Mutational analysis of a nanobody designed against a Vibrio DUF6795 domain-containing protein

Target, the Vibrio DUF6795 domain-containing protein: MLSASYPISGIADIISLSPNPNKVAPAVSGQLFENQQPVPGATVVRTIITNRTIVEIVKTDKNGYFKFTPFHYDFPIQTKSSDTIRSMINITAEYGKNSKAIWSSEHAGSHYLPFMPPAMKDLSCDMNESVNLYEFSSGYQQILPTRVTSVCQLSRE

Starting nanobody (VHH): DVQLVESGGGLVQPGGSLRLSCAASGFTVSTNFTGWFRQAPGKEREFIGAISPGTGKAYYAVSEKGRFTISRDNSKNTLYLQMNSLRPEDTAVYYCAAVRGEYGSFDVDSVDYWGQGTLVTVSS

This is the structural model for those sequences.
């Protein structure tokens, strides 16, 4: 629901109320394999949970690639100071009877964390691999690492 | 013309169960993204769950885990919401929703077609 224009009247009010997008999920790109062979036509589902739930479905192309564009809200998500919103990002690949976690994480706040865009870029995921637990540093000394569950080969650091 | 018509709402006691139906016309539930929202008085419309086209796998809001089940009957072109263990806070108008196509987003801002809603009241 992005509009290219605002009402002309109240330009100063529009500027003072400028959209403050909550960037809740980054772009994702990757390639899906089974036994090191690309998997075309598999269903990949991204579920984003904040105070709202978004479900997005794509299919892998002829070479097994999939992507999701970034998602953001046009307005800030409101929360009480004593109730921190938690965000969940879940991506699942489904092929035949097989289902694997491409990405599963939960973090405090509505914005995605700085490590996520590079970690979600050019994923390499084989449906025959085991799902593993990864930990990523937030880069902030007082924040616990973020746990990510994935079948993909994730870059730590 | 696409129409989504909800039915099955009514008054139910706490702890009870209710099954809502959404009959679709001009629109095929098995090939399009469909689901349920609800709106309690004074609140924004809230996602309950969605069912994917083709496979029929359901995805739910975390708050509804385990109490609600979405299903569909392709032969009747009808979507269902089974609600169990109902509580007074489940009182709301329940809406069937659809997004055209097999791919895309299912959220309140992306819905292409809404039903008119059916009222569910949970009260002793």
């Amino acid at each position: 629901m992005l509009s290219a224009s605002y009402p002309i009247s109240g330009i100063a009010d529009i500027i003072s109320l400028s959209p403050n997008p909550n960037k809740v999920a980054p772009a994702v790109s990757g390639q899906l394999f089974e036994n090191q062979q690309p998997v075309p036509g598999a269903t990949v589902v991204r579920t984003i949970i904040t105070n709202r739930t978004i479900v997005e479905i794509v299919k892998t192309d002829k070479n097994g690639y999939f992507k999701f564009t970034p998602f953001h809200y046009d307005f800030p998500i409101q929360t009480k100071s004593s109730d921190t919103i938690r965000s969940m990002i879940n991506i699942t690949a489904e092929y035949g009877k097989n289902s694997k976690a491409i990405w599963s994480s939960e973090h405090a706040g509505s914005h995605y964390l700085p490590f996520m865009p590079p970690a979600m870029k050019d994923l390499s995921c084989d449906m025959n691999e085991s799902v593993n637990l990864y930990e990523f540093s937030s880069g902030y000394q007082q924040i616990l690492p973020t746990r990510v569950t994935s079948v993909c080969q994730l870059s730590r650091e | 013309d696409v129409q989504l018509v909800e039915s099955g709402g009514g008054l139910v006691q706490p702890g009870g169960s209710l099954r809502l139906s959404c009959a679709a016309s001009g629109f095929t539930v098995s090939t399009n993204f469909t689901g349920w929202f609800r709106q309690a008085p004074g609140k924004e419309r809230e996602f309950i769950g969605a069912i994917s086209p083709g496979t029929g796998k359901a995805y739910y809001a975390v708050s509804e885990k385990g109490r609600f089940t979405i299903s569909r009957d392709n032969s009747k072109n009808t979507l269902y919401l089974q609600m169990n263990s109902l509580r007074p806070e489940d009182t709301a108008v329940y809406y069937c929703a659809a997004v055209r196509g097999e791919y895309g987003s299912f959220d309140v801002d992306s819905v292409d077609y809404w039903g008119q809603g059916t009222l569910v009241t949970v009260s002793s």

The site lay mainly on target beta strands, where hydrophobic V45, I49, V55 and I57 were accompanied by charged R52, K59 and E94. In the binder's CDR3 loop, G104 and F106 formed backbone-to-backbone hydrogen bonds with target I57 and V55, Y103 lay against target residues 57 to 59, and D107 and D109 formed salt bridges with target R52. Binder F33 (CDR1), Y59 (CDR2), and framework residues F47 and V62 covered hydrophobic surface, while binder K57 and Y59 engaged target E94.

Residues are numbered sequentially along each chain, not by an antibody scheme. Each round was compared with the baseline, meaning the best design up to that point. All structures and binding effects described here are computed estimates and would have to be confirmed by experiment.

Round 1 tested G54R in CDR2, which was expected to leave affinity about the same. The glycine had made no consistent contact. The arginine came close to the like charge of target K59, while binder T55 gained contact with target T43. Repulsion and added packing may have offset each other, and the starting design remained the baseline.

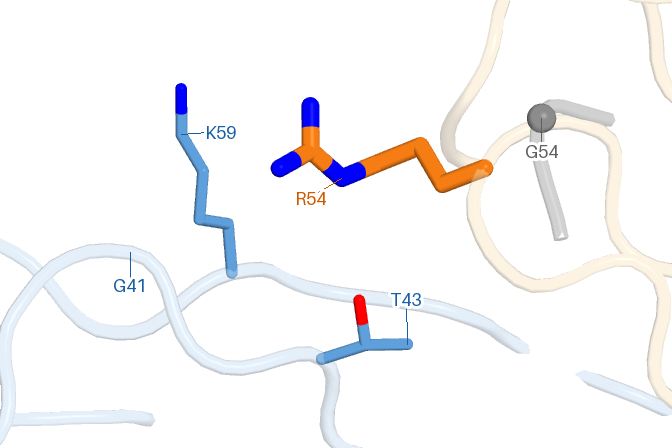
G54R is shown with the old residue in gray, the new side chain in orange, and target G41, T43 and K59 in blue. Here and below, any dashes link polar atoms that lie close in one sampled model; some don't hold up in repeat predictions, and the text doesn't count them.

In round 2, the CDR2 mutation S52Y was strongly disfavored by the calculation. The serine had only grazed target I57, and with tyrosine no reliable binding pose was obtained. A large ring probably could not fit in the space that the small serine occupied.

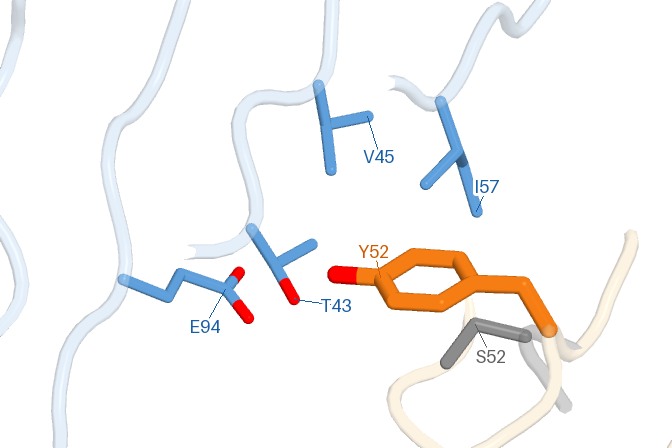
S52Y is superimposed on the baseline pose, with target T43, V45, I57 and E94.

Round 3, Y103W in CDR3, was computed to be neutral. Whereas tyrosine had rested against target I57, V58 and K59, tryptophan kept only V58. Binder F33 also lost contact with target V55, and binder K57 lost its salt bridge to target E94, although binder Y59 gained packing against that glutamate. The larger ring appeared to redistribute contacts without net benefit.

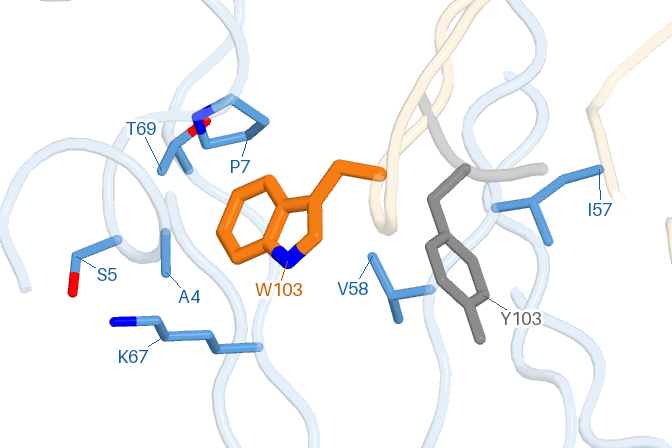
Y103W is shown with target residues including P7, I57, V58, K67 and T69.

For V108I in CDR3, tested in round 4, no appreciable change in affinity was expected. Valine and isoleucine both made only glancing contact with target R52, so the extra carbon apparently had little to pack against.

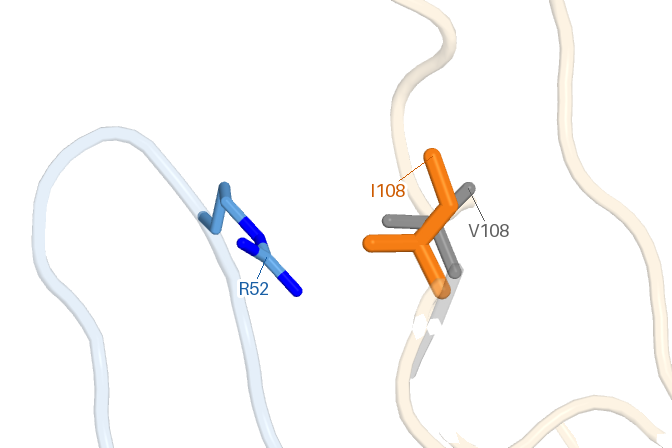
V108I is shown beside target R52.

Round 5 introduced F33Y+D109E, in CDR1 and CDR3, and the pair was expected to reduce affinity sharply. Binder F33 had contacted target V55 and I57, and binder D109 had paired with target R52, but the variant could not be placed with confidence. A hydroxyl may be costly against hydrophobic side chains, or the longer acid may have distorted the salt bridge. The two effects were not separated.

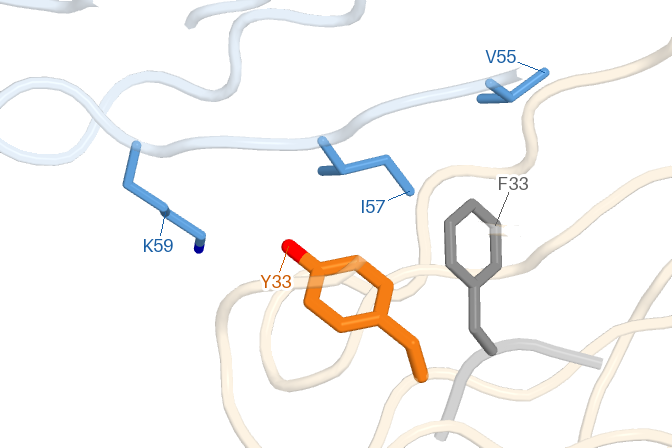
F33Y is shown with target V55, I57 and K59.

The calculation was indifferent to Y103F in round 6. Phenylalanine retained this CDR3 position's packing against target I57 and V58 and gave up that against target K59. Together with round 3, this suggested that neither the tyrosine hydroxyl nor the lysine contact was essential.

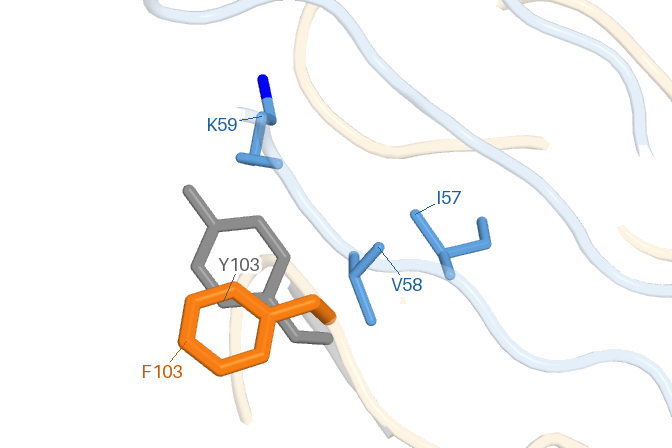
Y103F is shown with target I57, V58 and K59.

In round 7, Y59W+F106G, in CDR2 and CDR3, was expected to hurt considerably. Binder Y59 had covered target V45 and V55 and hydrogen-bonded to target E94, while the backbone of binder F106 had paired with that of target V55. No dependable pose remained. Tryptophan is bulkier than tyrosine and lacks its hydroxyl. Glycine can still make a backbone hydrogen bond, but its flexibility may loosen the loop that presents it. Either could have contributed.

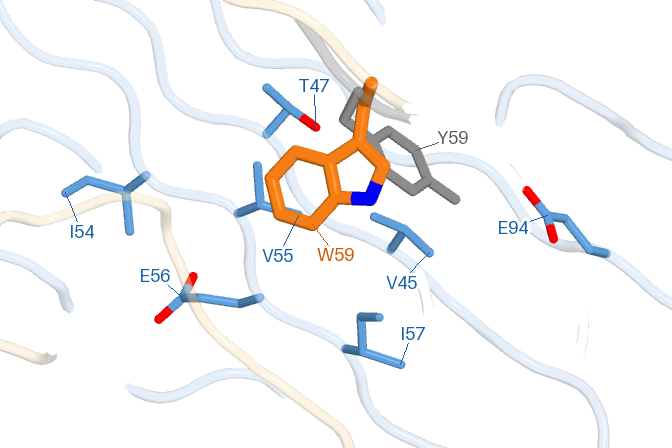
Y59W is superimposed on the baseline pose, with target residues including V45, T47, V55 and E94.

Round 8 combined K57H+F106G, again in CDR2 and CDR3, and was disfavored by the calculation. The binding pose became uncertain, so new contacts could not be assigned. A mostly uncharged histidine would be unlikely to preserve the lysine's salt bridge to target E94. The recurrence of F106G raised suspicion of the glycine, but did not isolate its effect.

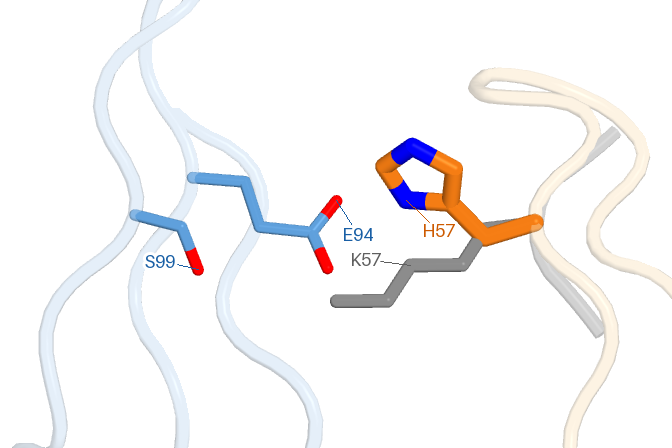
K57H is superimposed on the baseline pose, with target E94 and S99.

Y59P+Y103R, in round 9, was expected to reduce affinity. It removed binder aromatic rings from both the target V45 and V55 patch and the stretch from target I57 to K59, and the complex was no longer modelled reliably. Proline also restricts the backbone and might have distorted CDR2, although the share due to each mutation was unknown.

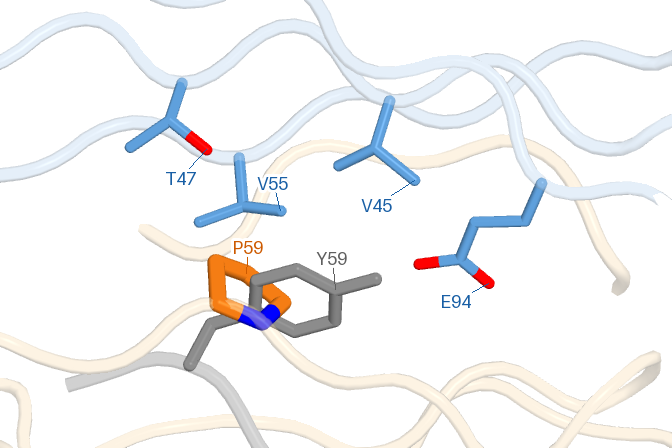
Y59P is shown with target V45, T47, V55 and E94.

Round 10 tested Y59R alone, and the calculation disfavored it heavily. Arginine could in principle pair with target E94, yet no credible pose emerged. Tyrosine probably suited this CDR2 position because it offered both a ring to target V45 and V55 and a hydroxyl to the glutamate. That reading was also consistent with the tryptophan and proline variants.

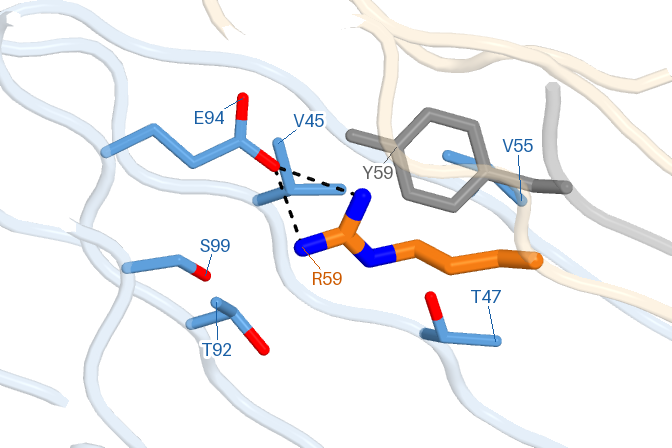
Y59R is shown with target residues including V45, V55, T92 and E94.

In round 11, K57R in CDR2 was expected neither to help nor to hurt. Arginine preserved the packing and salt bridge with target E94, contacted target K97, and hydrogen-bonded to the backbone of target loop residues G96 and K97. These additions may have been offset by the cost of desolvating and ordering a long, charged side chain. The starting design was still the baseline.

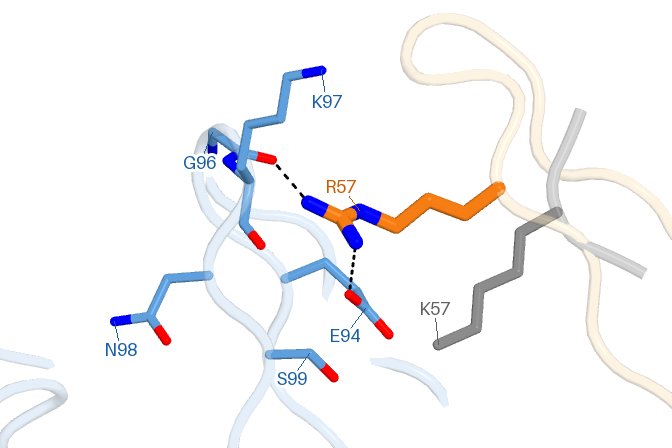
K57R is shown with target E94, G96, K97, N98 and S99.

Round 12, F33N+F106L in CDR1 and CDR3, was expected to hurt. The variant had no well-defined binding pose. Polar asparagine seemed a poor replacement for a ring lying against target V55 and I57, and leucine might have altered how CDR3 presented its backbone to target V55. Neither explanation was tested separately.

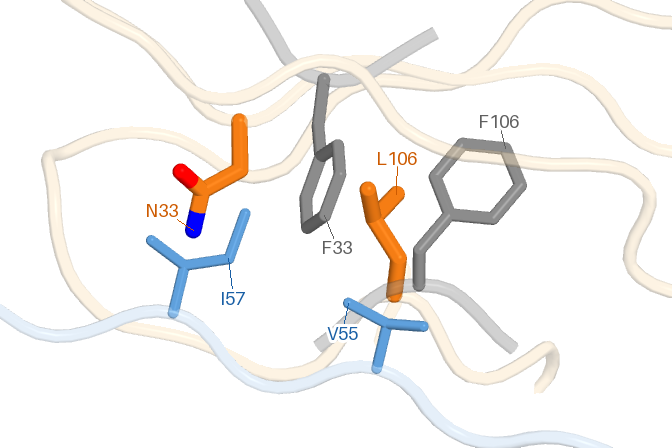
F33N+F106L is shown with target V55 and I57.

In round 13, K57F in CDR2 was expected to enhance affinity. Phenylalanine gave up the salt bridge but still packed against target E94 and also reached target K97 and S99, while binder S52 gained a hydrogen bond to the glutamate. A positive charge was thus dispensable in the model. The rigid ring may have covered the nonpolar portions of these side chains better than lysine or arginine, with the serine supplying another polar partner for the acid. The K57F variant became the baseline.

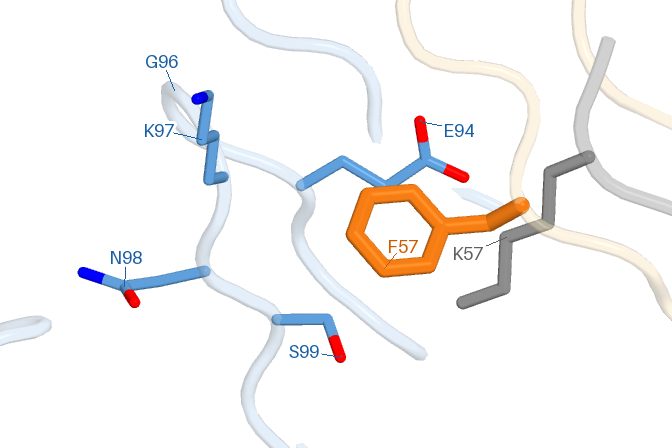
K57F is shown with target E94, G96, K97, N98 and S99.

Round 14 added F33M+F106E, in CDR1 and CDR3, and was strongly disfavored by the calculation. Without a trustworthy pose, neither the CDR1 packing against target V55 and I57 nor the CDR3 backbone pairing could be assessed. Glutamate may have brought a charge too near the hydrophobic target I54 and V55, or flexible methionine may have packed less well than the ring. The pair was not retained.

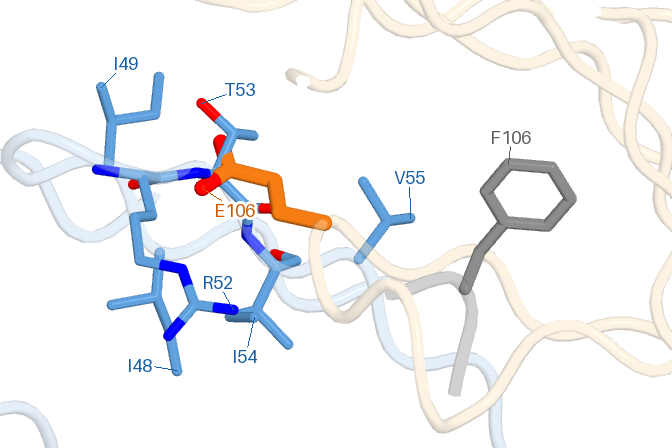
F106E is superimposed on the baseline pose, with target residues including I49, R52, I54 and V55.

Round 15 added G54R+S105T, in CDR2 and CDR3, and the calculation favored it. Binder S105 had only brushed target I54, V55 and E56, whereas threonine, with its extra methyl group, packed against E56. Binder R54 made marginal contact with target G41, T43 and K59, where glycine had no steady partner. Because G54R had been neutral in round 1, S105T was the likelier contributor, but it was not tested alone and the baseline had since changed. Both mutations were carried forward with K57F.

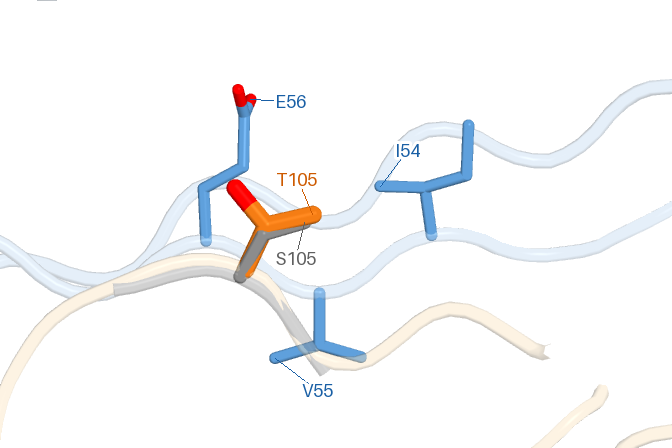
S105T is shown with target I54, V55 and E56.

Predicted affinity was essentially unchanged by V108Q in round 16, and the baseline was kept. Like valine and isoleucine, glutamine at this CDR3 position scarcely reached target R52. Tolerance of both polar and nonpolar side chains suggested a peripheral position.

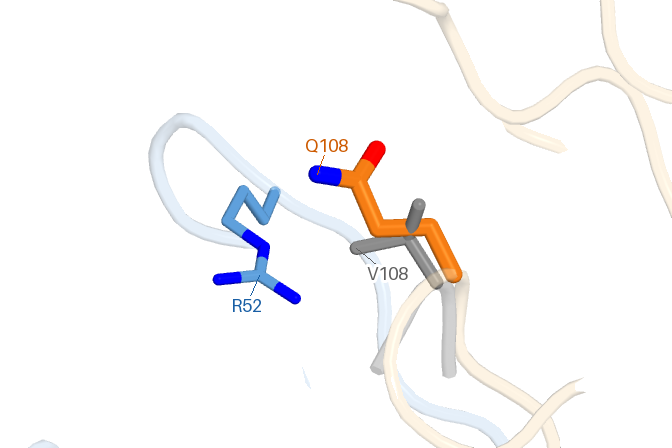
V108Q is shown beside target R52.

Round 17 tested F33I in CDR1, which was expected to help. Isoleucine kept the packing against target I57 and lost that against target V55, so the contacts did not explain the gain. A compact, branched hydrophobic side chain may simply have fitted better. Tyrosine, asparagine and methionine had appeared here only in double mutants and offered no clean comparison. F33I was carried forward.

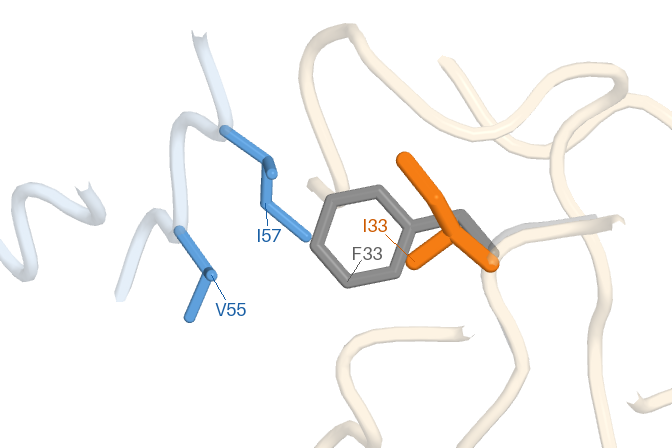
F33I is shown with target V55 and I57.

The best design overall was F33I+G54R+K57F+S105T, which the calculation favored over the start by a wide margin.

Its sequence was: DVQLVESGGGLVQPGGSLRLSCAASGFTVSTNITGWFRQAPGKEREFIGAISPRTGFAYYAVSEKGRFTISRDNSKNTLYLQMNSLRPEDTAVYYCAAVRGEYGTFDVDSVDYWGQGTLVTVSS

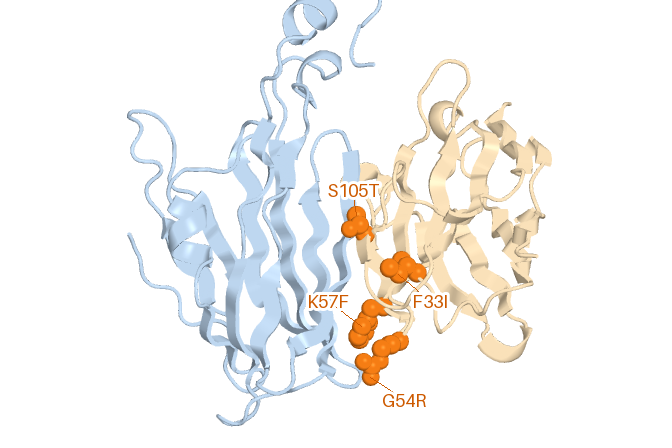
The whole final complex is shown with the target in pale blue, the binder in pale orange, and side chains that differ from the start as orange spheres.

Taken together, the predictions favored a binder that paired its CDR3 backbone with a target strand and covered the neighboring hydrophobic surface. In the confidently modelled final complex, binder G104 and F106 hydrogen-bonded to the backbone of target I57 and V55, with binder T105 against target E56. Binder position 103 accepted tyrosine, phenylalanine or tryptophan beside target V58. The acidic binder residues D107 and D109 paired with target R52. From the framework, F47 lay against target T53 and V55, and V62 against target I49 and M88. These acidic and framework contacts were not probed individually.

Around target E94, the predictions favored hydroxyl groups and aromatic packing over an opposing charge. Binder S52, T55 and Y59 all hydrogen-bonded to it, with Y59 also resting on target V45 and T92, and binder F57 covered target E94, K97 and N98. Among the residues tried, the preferred binder choices were a small serine at 52, phenylalanine at 57, tyrosine at 59, and a branched hydrophobic isoleucine at 33, facing target I57.

The clearest changes to avoid in the binder, by these predictions, were a bulky ring at 52 and arginine at 59. Replacing binder F106 also appeared risky, since every such variant was disfavored, though each carried a second mutation. Little was gained by varying binder position 108, and additional contacts alone did not ensure higher predicted affinity.